The binder covers a mixed surface on the Activator of Hsp90 ATPase homologue 1/2-like C-terminal domain-containing protein from Streptomycetaceae. The site takes in a helical face with both charged and nonpolar side chains, a methionine leading into an aromatic loop, and a patch of tryptophans and acidic residues on and around the strands.

The target, which may be one domain of the full protein: MGVREIYGCFMVREPLVEVSVVIAAPTEAVWHALVDPDTRAMWWSYLDLDARVNGRLSERWSGADGEARLTTGRVETLDPCRLLRFTWADDDWAVSTTVTIELTRARPGTQLRVRETGWSRLPDAASLAAAHRDGWGTHVEDLRRFAEATGGPR

The starting design, an 88-residue minibinder: MPTREELAKMSEEELFEVAKESVRKAKEEGEKGYGVILPPHPRTVPVSEMTPEEKEARELVFQILYVLHRRKISSSPFIEEIREVIEE

Every structure and every effect on binding described here is predicted by computation rather than measured.

At the start, the binder's loop from Leu38 to Thr44 runs from the target's aromatic loop (Trp44 to Tyr46) to target Trp61 and Asp90. Binder helix 4 lies along target Asp142 to Thr150, and helix 5 sits beside target Ala41 and Met42. Each round makes one or more mutations in the parent, meaning the best binder design so far, and compares the result with it.

Round 1 mutates arginine 58 to asparagine in helix 4, where the arginine forms a salt bridge with target Asp142. Predicted affinity for the target: greatly worsened. The variant cannot be placed on the target with confidence. Asparagine is shorter and uncharged, so losing the ion pair is the likely cause.

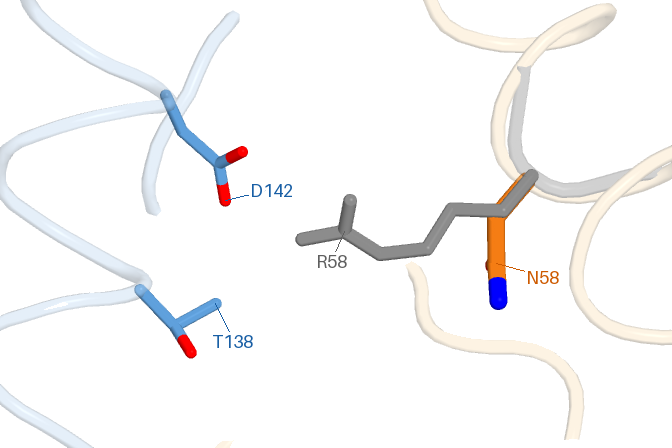
Arginine 58 to asparagine, laid onto the parent's pose near target Thr138 and Asp142, with the old side chain gray, the new one orange and target residues blue. Each close-up shows one of several predicted models, with close polar atoms joined by dashes; some don't hold up in repeat predictions, and the text doesn't count them.

Round 2 changes leucine 65 to asparagine, replacing a helix 4 side chain that rests against target Met42. Relative to the parent, modelled binding stays about the same. Asn65 hydrogen-bonds to the backbone of that methionine, which may offset the lost nonpolar contact. The parent keeps its leucine.

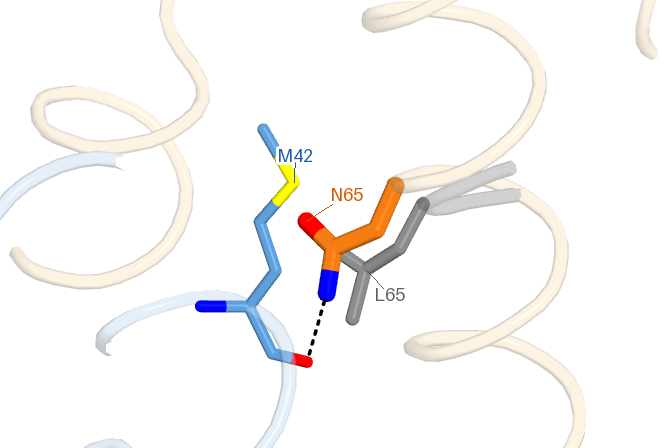
Leucine 65 to asparagine, beside target Met42.

Round 3 pairs proline 39 to tyrosine with arginine 43 to tyrosine, both in the binder's loop. The proline lies against target Trp43 and Trp44, while the arginine touches target Trp61, Leu128 and His132 and forms salt bridges with Asp90 and Asp92. Think of the pair as a downgrade to predicted binding. No reliable pose emerges. Lost charge pairing and added bulk are both plausible causes, and this round cannot separate them.

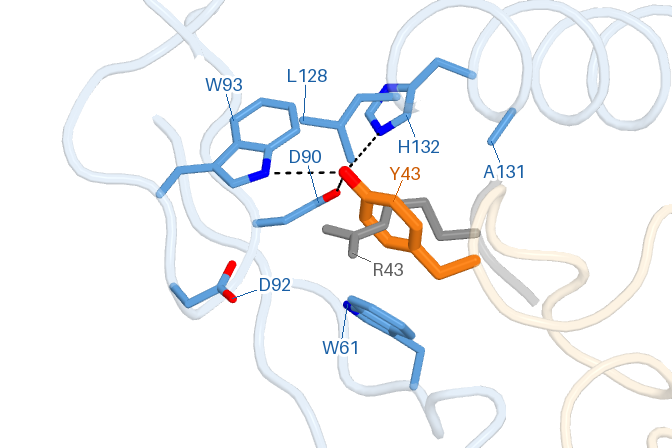
Arginine 43 to tyrosine, with target Trp61, Asp90, Asp92, Leu128 and His132.

Round 4 combines proline 42 to isoleucine in the loop with serine 75 to asparagine in helix 5. The proline nestles against target Trp88, His132 and Gly135, and the serine meets target Met42. Set against the parent, the variant is computed to be an inferior binder. Its placement is uncertain. Either larger side chain might crowd its site, but neither can be singled out.

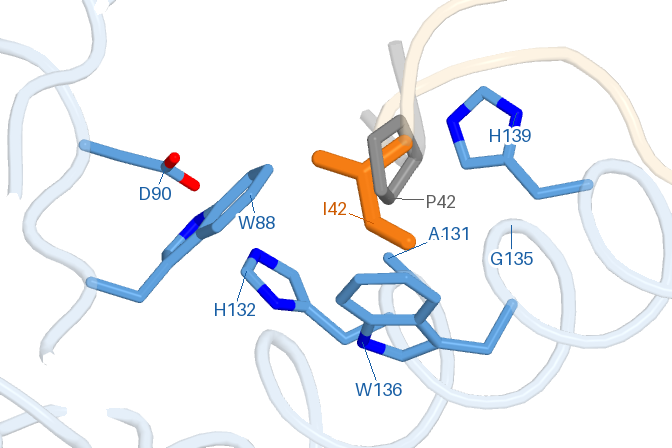
Proline 42 to isoleucine, among target Trp88, Ala131, His132 and Gly135.

Round 5 takes phenylalanine 62 to tyrosine in helix 4, where the ring only grazes target Asp142 and Arg145. Expected affinity: worsened. The complex has no dependable geometry. An added hydroxyl can be costly to bury, though such slight contacts do not explain the result.

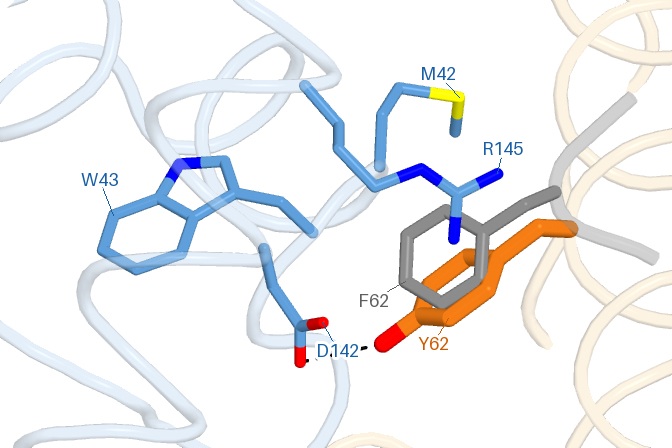
Phenylalanine 62 to tyrosine, with target Met42, Trp43, Asp142 and Arg145.

Round 6 changes histidine 41 to tyrosine and arginine 70 to tyrosine. The loop histidine sits against target Glu59, Trp61 and Trp88 and hydrogen-bonds to Trp61, Thr71 and Asp90; the arginine, in helix 4, has no lasting target contact. Relative to the parent, predicted binding deteriorates sharply, and no trustworthy pose is found. A larger ring may be unable to reproduce the histidine's hydrogen bonds, although the mutation at 70 could also contribute.

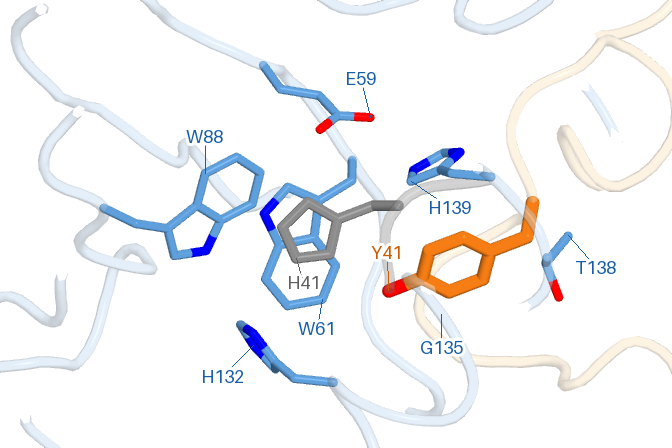
Histidine 41 to tyrosine, laid onto the parent's pose near target Glu59, Trp61 and Trp88.

Round 7 mutates glutamine 63 to glutamate, at a helix 4 position that brushes target Arg145. Think of it as roughly neutral for modelled binding. Glu63 gains a salt bridge with that arginine, perhaps worth little because binder Glu59 already pairs with it. The mutation is not carried forward.

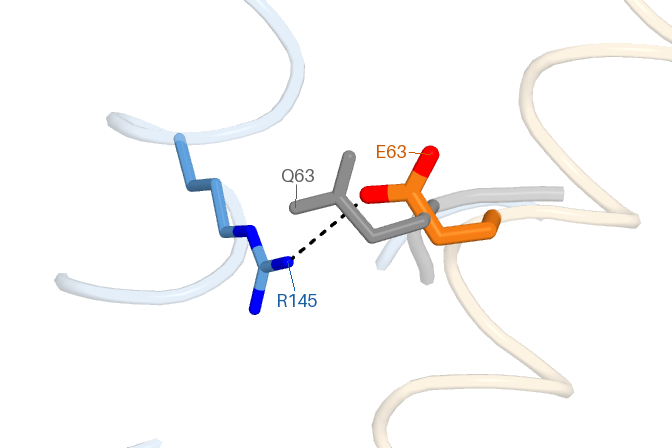
Glutamine 63 to glutamate, beside target Arg145.

Round 8 turns glutamate 59 to leucine in binder helix 4, replacing a salt-bridge partner of target Arg145. The variant is set against the parent, and its computed binding is inferior. It has no well-defined pose. Leucine cannot balance the arginine's charge, which probably accounts for the loss.

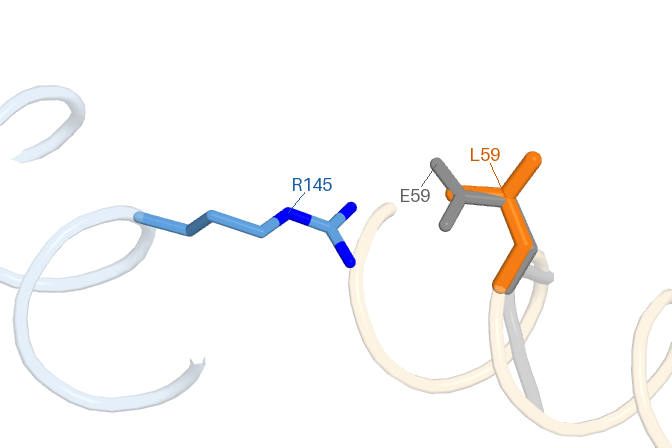
Glutamate 59 to leucine, laid onto the parent's pose beside target Arg145.

Round 9 mutates tyrosine 66 to isoleucine in helix 4, where the ring leans on target Ala149 and Thr150. Predicted affinity: greatly improved. Ile66 keeps both contacts and adds target Phe146, suggesting that a compact, branched hydrocarbon fits this largely nonpolar patch better than a long ring with a polar tip. Elsewhere, binder His41 gains a backbone hydrogen bond to target Glu59, and binder Pro39 loses touch with target Trp44. This variant becomes the parent.

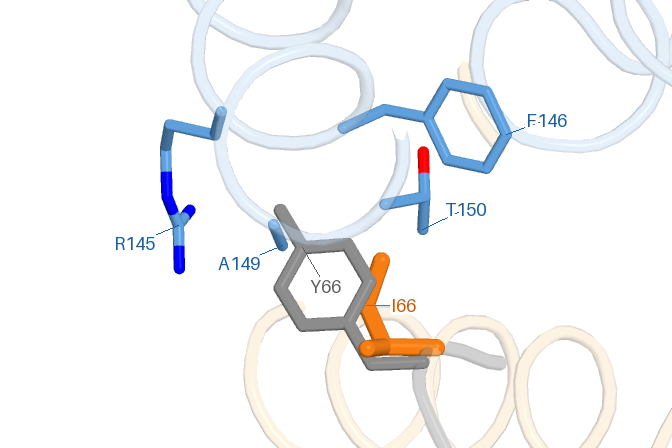
Tyrosine 66 to isoleucine, with target Arg145, Phe146, Ala149 and Thr150.

Round 10 changes proline 39 to serine, at a loop position now resting on target Trp43. Relative to the parent, modelled binding improves. Ser39 hydrogen-bonds to the backbone of target Trp43, touches Trp44 and His139, and bonds to Asp142 through both its side chain and its backbone. Proline has neither a hydroxyl nor a backbone NH, so these new donors probably outweigh the backbone hydrogen bonds lost at binder Pro40 and His41. The serine is carried forward.

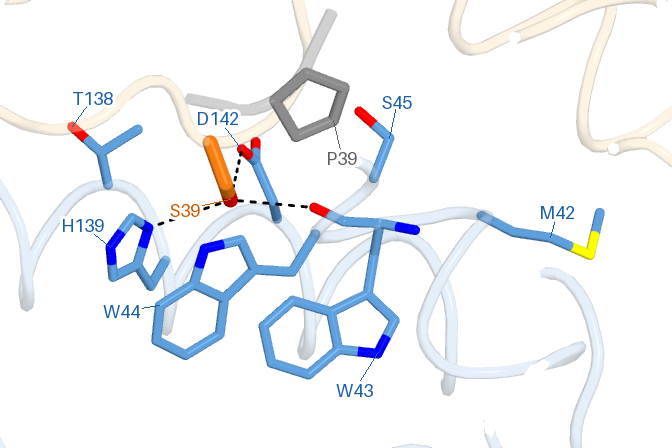
Proline 39 to serine, among target Trp43, Trp44, His139 and Asp142.

Round 11 takes isoleucine 79 to serine in helix 5, where it contacts target Ala41 and Ser45. Think of this as a downgrade to expected binding. Ser79 makes a backbone hydrogen bond to target Tyr46, and binder Glu80 gains a salt bridge with target Arg60, but these apparently do not repay the lost nonpolar packing.

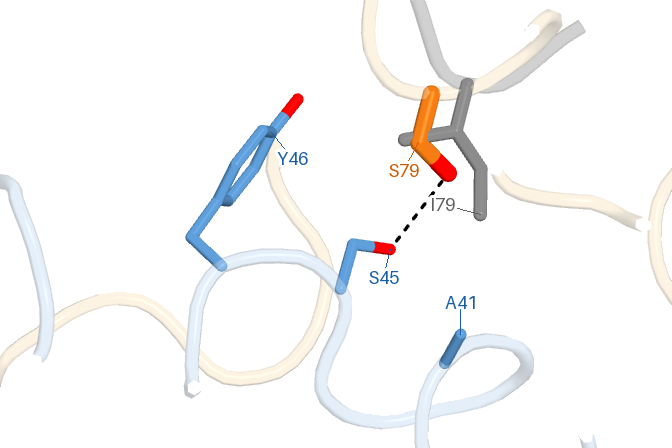
Isoleucine 79 to serine, with target Ala41, Ser45 and Tyr46.

Round 12 mutates arginine 43 to phenylalanine. In this parent the loop arginine lies along target Trp61 and Leu128 and pairs with Asp90 and Asp92. Set against the parent, the variant shows inferior predicted binding. Phe43 keeps the packing and adds target Ala131, but both salt bridges go. The site seems to want positive charge as well as bulk.

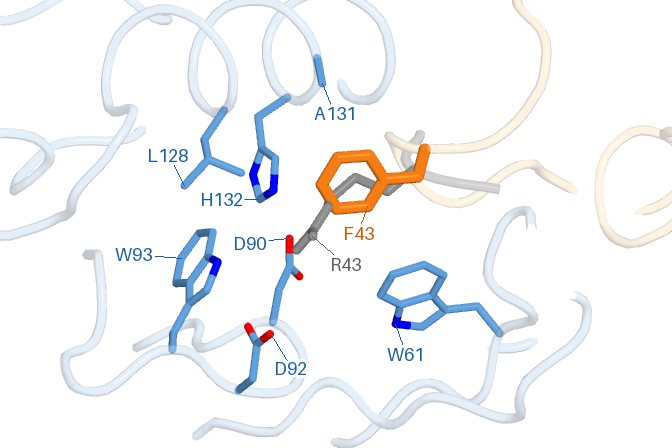
Arginine 43 to phenylalanine, with target Trp61, Asp90, Asp92, Leu128 and Ala131.

Round 13 changes arginine 70 to leucine in helix 4, where the arginine now hydrogen-bonds to the backbone of target Ala149. Computed affinity: worsened. Leu70 touches target Thr150 instead. Its side chain cannot donate a hydrogen bond, which may be what this edge of the site prefers.

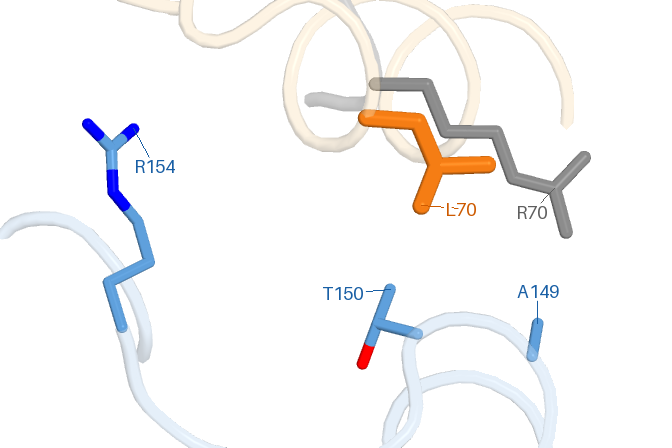
Arginine 70 to leucine, near target Ala149, Thr150 and Arg154.

Round 14 combines glycine 35 to lysine in helix 3 with leucine 65 to asparagine in helix 4. The glycine has no consistent target contact, and the leucine rests on target Met42. Relative to the parent, predicted binding improves greatly, and both mutations are carried forward. Asn65 both touches target Met42 and hydrogen-bonds to its backbone, while Lys35 only skims target Tyr46, Ser62 and Gly66. Nearby, binder Leu38 gains backbone hydrogen bonds with target Ser45, and binder Tyr34 and Ile37 lose packing contacts. The gain may come from this resettling of the loop. Asn65 alone is about neutral in round 2, which hints at a role for the lysine, but that is a different parent, so the credit stays with the pair.

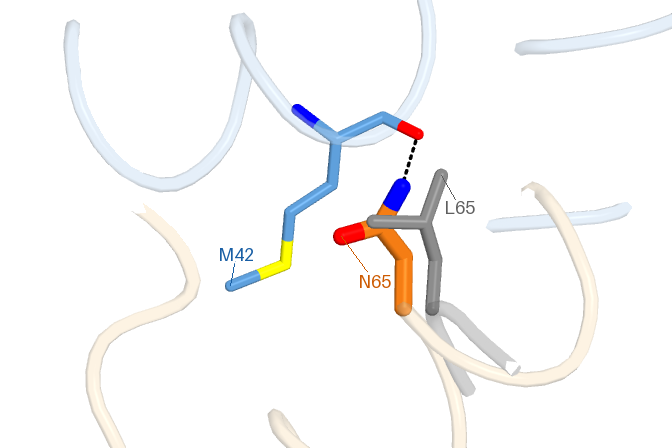
Leucine 65 to asparagine, next to target Met42.

Round 15 makes two mutations, arginine 58 to alanine and isoleucine 79 to leucine. The arginine pairs with target Asp142 while lying near the like charge of target Arg145, and the isoleucine touches target Ala41. Think of the combination as a downgrade to modelled binding. Leu79 keeps its contact, whereas Ala58 makes no steady one, and binder Leu38 loses its hydrogen bonds with target Ser45. The missing salt bridge is a likely cause, in line with round 1, though the leucine may share the cost.

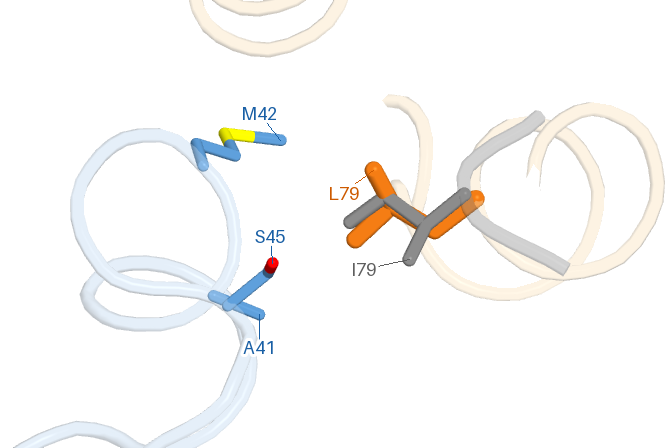
Isoleucine 79 to leucine, with target Ala41, Met42 and Ser45.

Round 16 mutates arginine 58 to tyrosine, again replacing the helix 4 partner of target Asp142. Set against the parent, the variant is predicted to bind less well. Tyr58 hydrogen-bonds to the aspartate, while binder Leu38 and Ser39 lose contacts with target Ser45. A neutral hydrogen bond appears to be a poor substitute for the ion pair, even with the repulsion from target Arg145 removed.

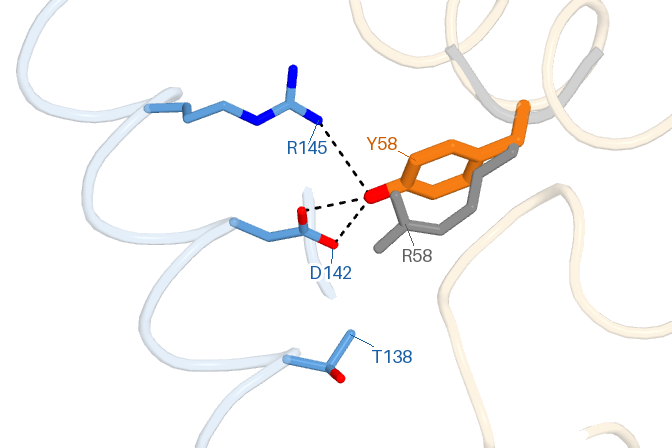
Arginine 58 to tyrosine, with target Thr138, Asp142 and Arg145.

Round 17 pairs serine 39 to phenylalanine with histidine 69 to leucine. The loop serine now lies against target Trp44, Ser45 and Tyr46 and hydrogen-bonds to the backbone of the latter two; the histidine, in helix 4, touches target Met42, Phe146 and Thr150. Expected affinity: greatly worsened. Phe39 hardly reaches target Tyr46, Leu69 retains only target Phe146, and binder Leu38 loses its bonds to target Ser45. The bulky ring may push the two loops apart, but both positions lose contacts and their shares are unknown.

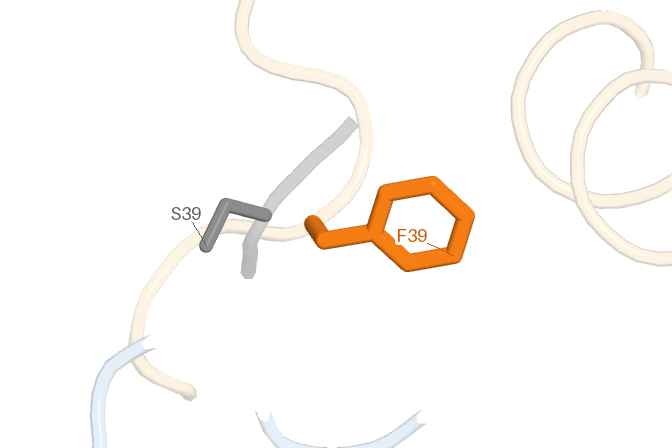
Serine 39 to phenylalanine, with the parent laid onto the variant's pose and no target residue close enough to draw.

Round 18 takes arginine 43 to glycine. Here the loop arginine contacts target Trp61, Leu128 and Ala131, pairs with Asp90, and shares a backbone-to-backbone hydrogen bond with Ala64. Relative to the parent, computed binding deteriorates. Gly43 makes only glancing contact with target Trp61, Gly63 and Ala64. Losing both charge and packing is the probable reason, and glycine may also loosen the loop.

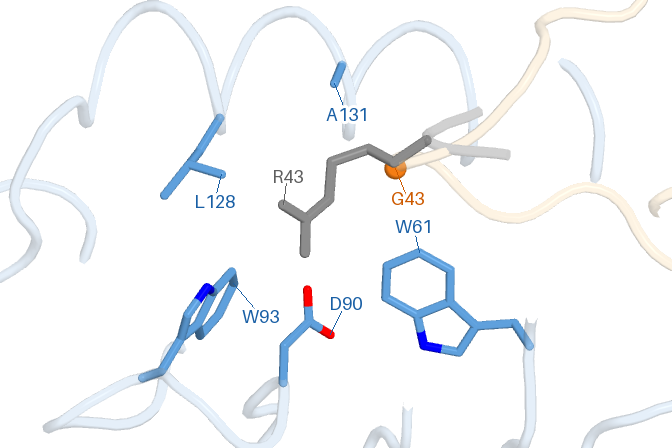
Arginine 43 to glycine, with target Trp61, Asp90, Trp93, Leu128 and Ala131.

The best design overall is the round 14 variant, which is predicted to bind far better than the start. It carries glycine 35 to lysine, proline 39 to serine, leucine 65 to asparagine and tyrosine 66 to isoleucine.

Its sequence: MPTREELAKMSEEELFEVAKESVRKAKEEGEKGYKVILSPHPRTVPVSEMTPEEKEARELVFQINIVLHRRKISSSPFIEEIREVIEE

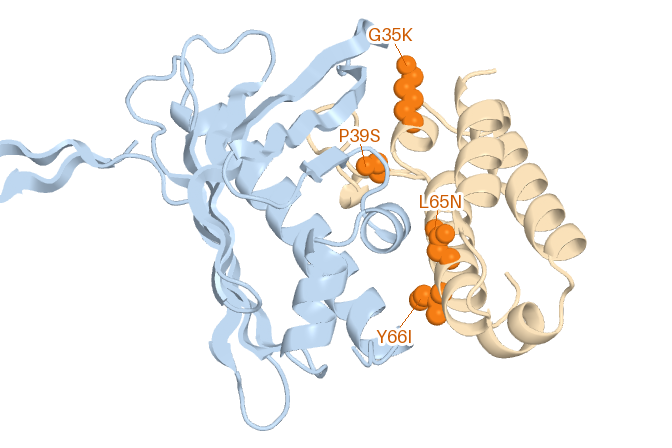
The whole final complex, with the target pale blue, the binder pale orange and the side chains that differ from the start as orange spheres.

Along the target's helical face, the predictions favor matched charges next to compact nonpolar packing. Binder Arg58 pairs with target Asp142, binder Glu59 with target Arg145, and binder Ile66 covers target Phe146, Ala149 and Thr150. Around them, phenylalanine is preferred to tyrosine at binder position 62, and a hydrogen-bonding arginine to leucine at 70. Target Ala41 suits a nonpolar partner such as binder Ile79, while target Met42 accepts leucine or asparagine at binder position 65, the best design combining the asparagine with Lys35.

In the binder's loop, the predictions favor a small hydrogen-bonding residue at 39 and an arginine at 43, which can both lie along target Trp61 and pair with target Asp90. Binder His41, Pro42, His69 and Ser75 are reasonable to keep, although each is changed only alongside another mutation. The changes to avoid, as modelled, are removing the charge at binder position 43, 58 or 59, putting large aromatic rings into the loop, and trading the nonpolar side chain at 79 for a small polar one.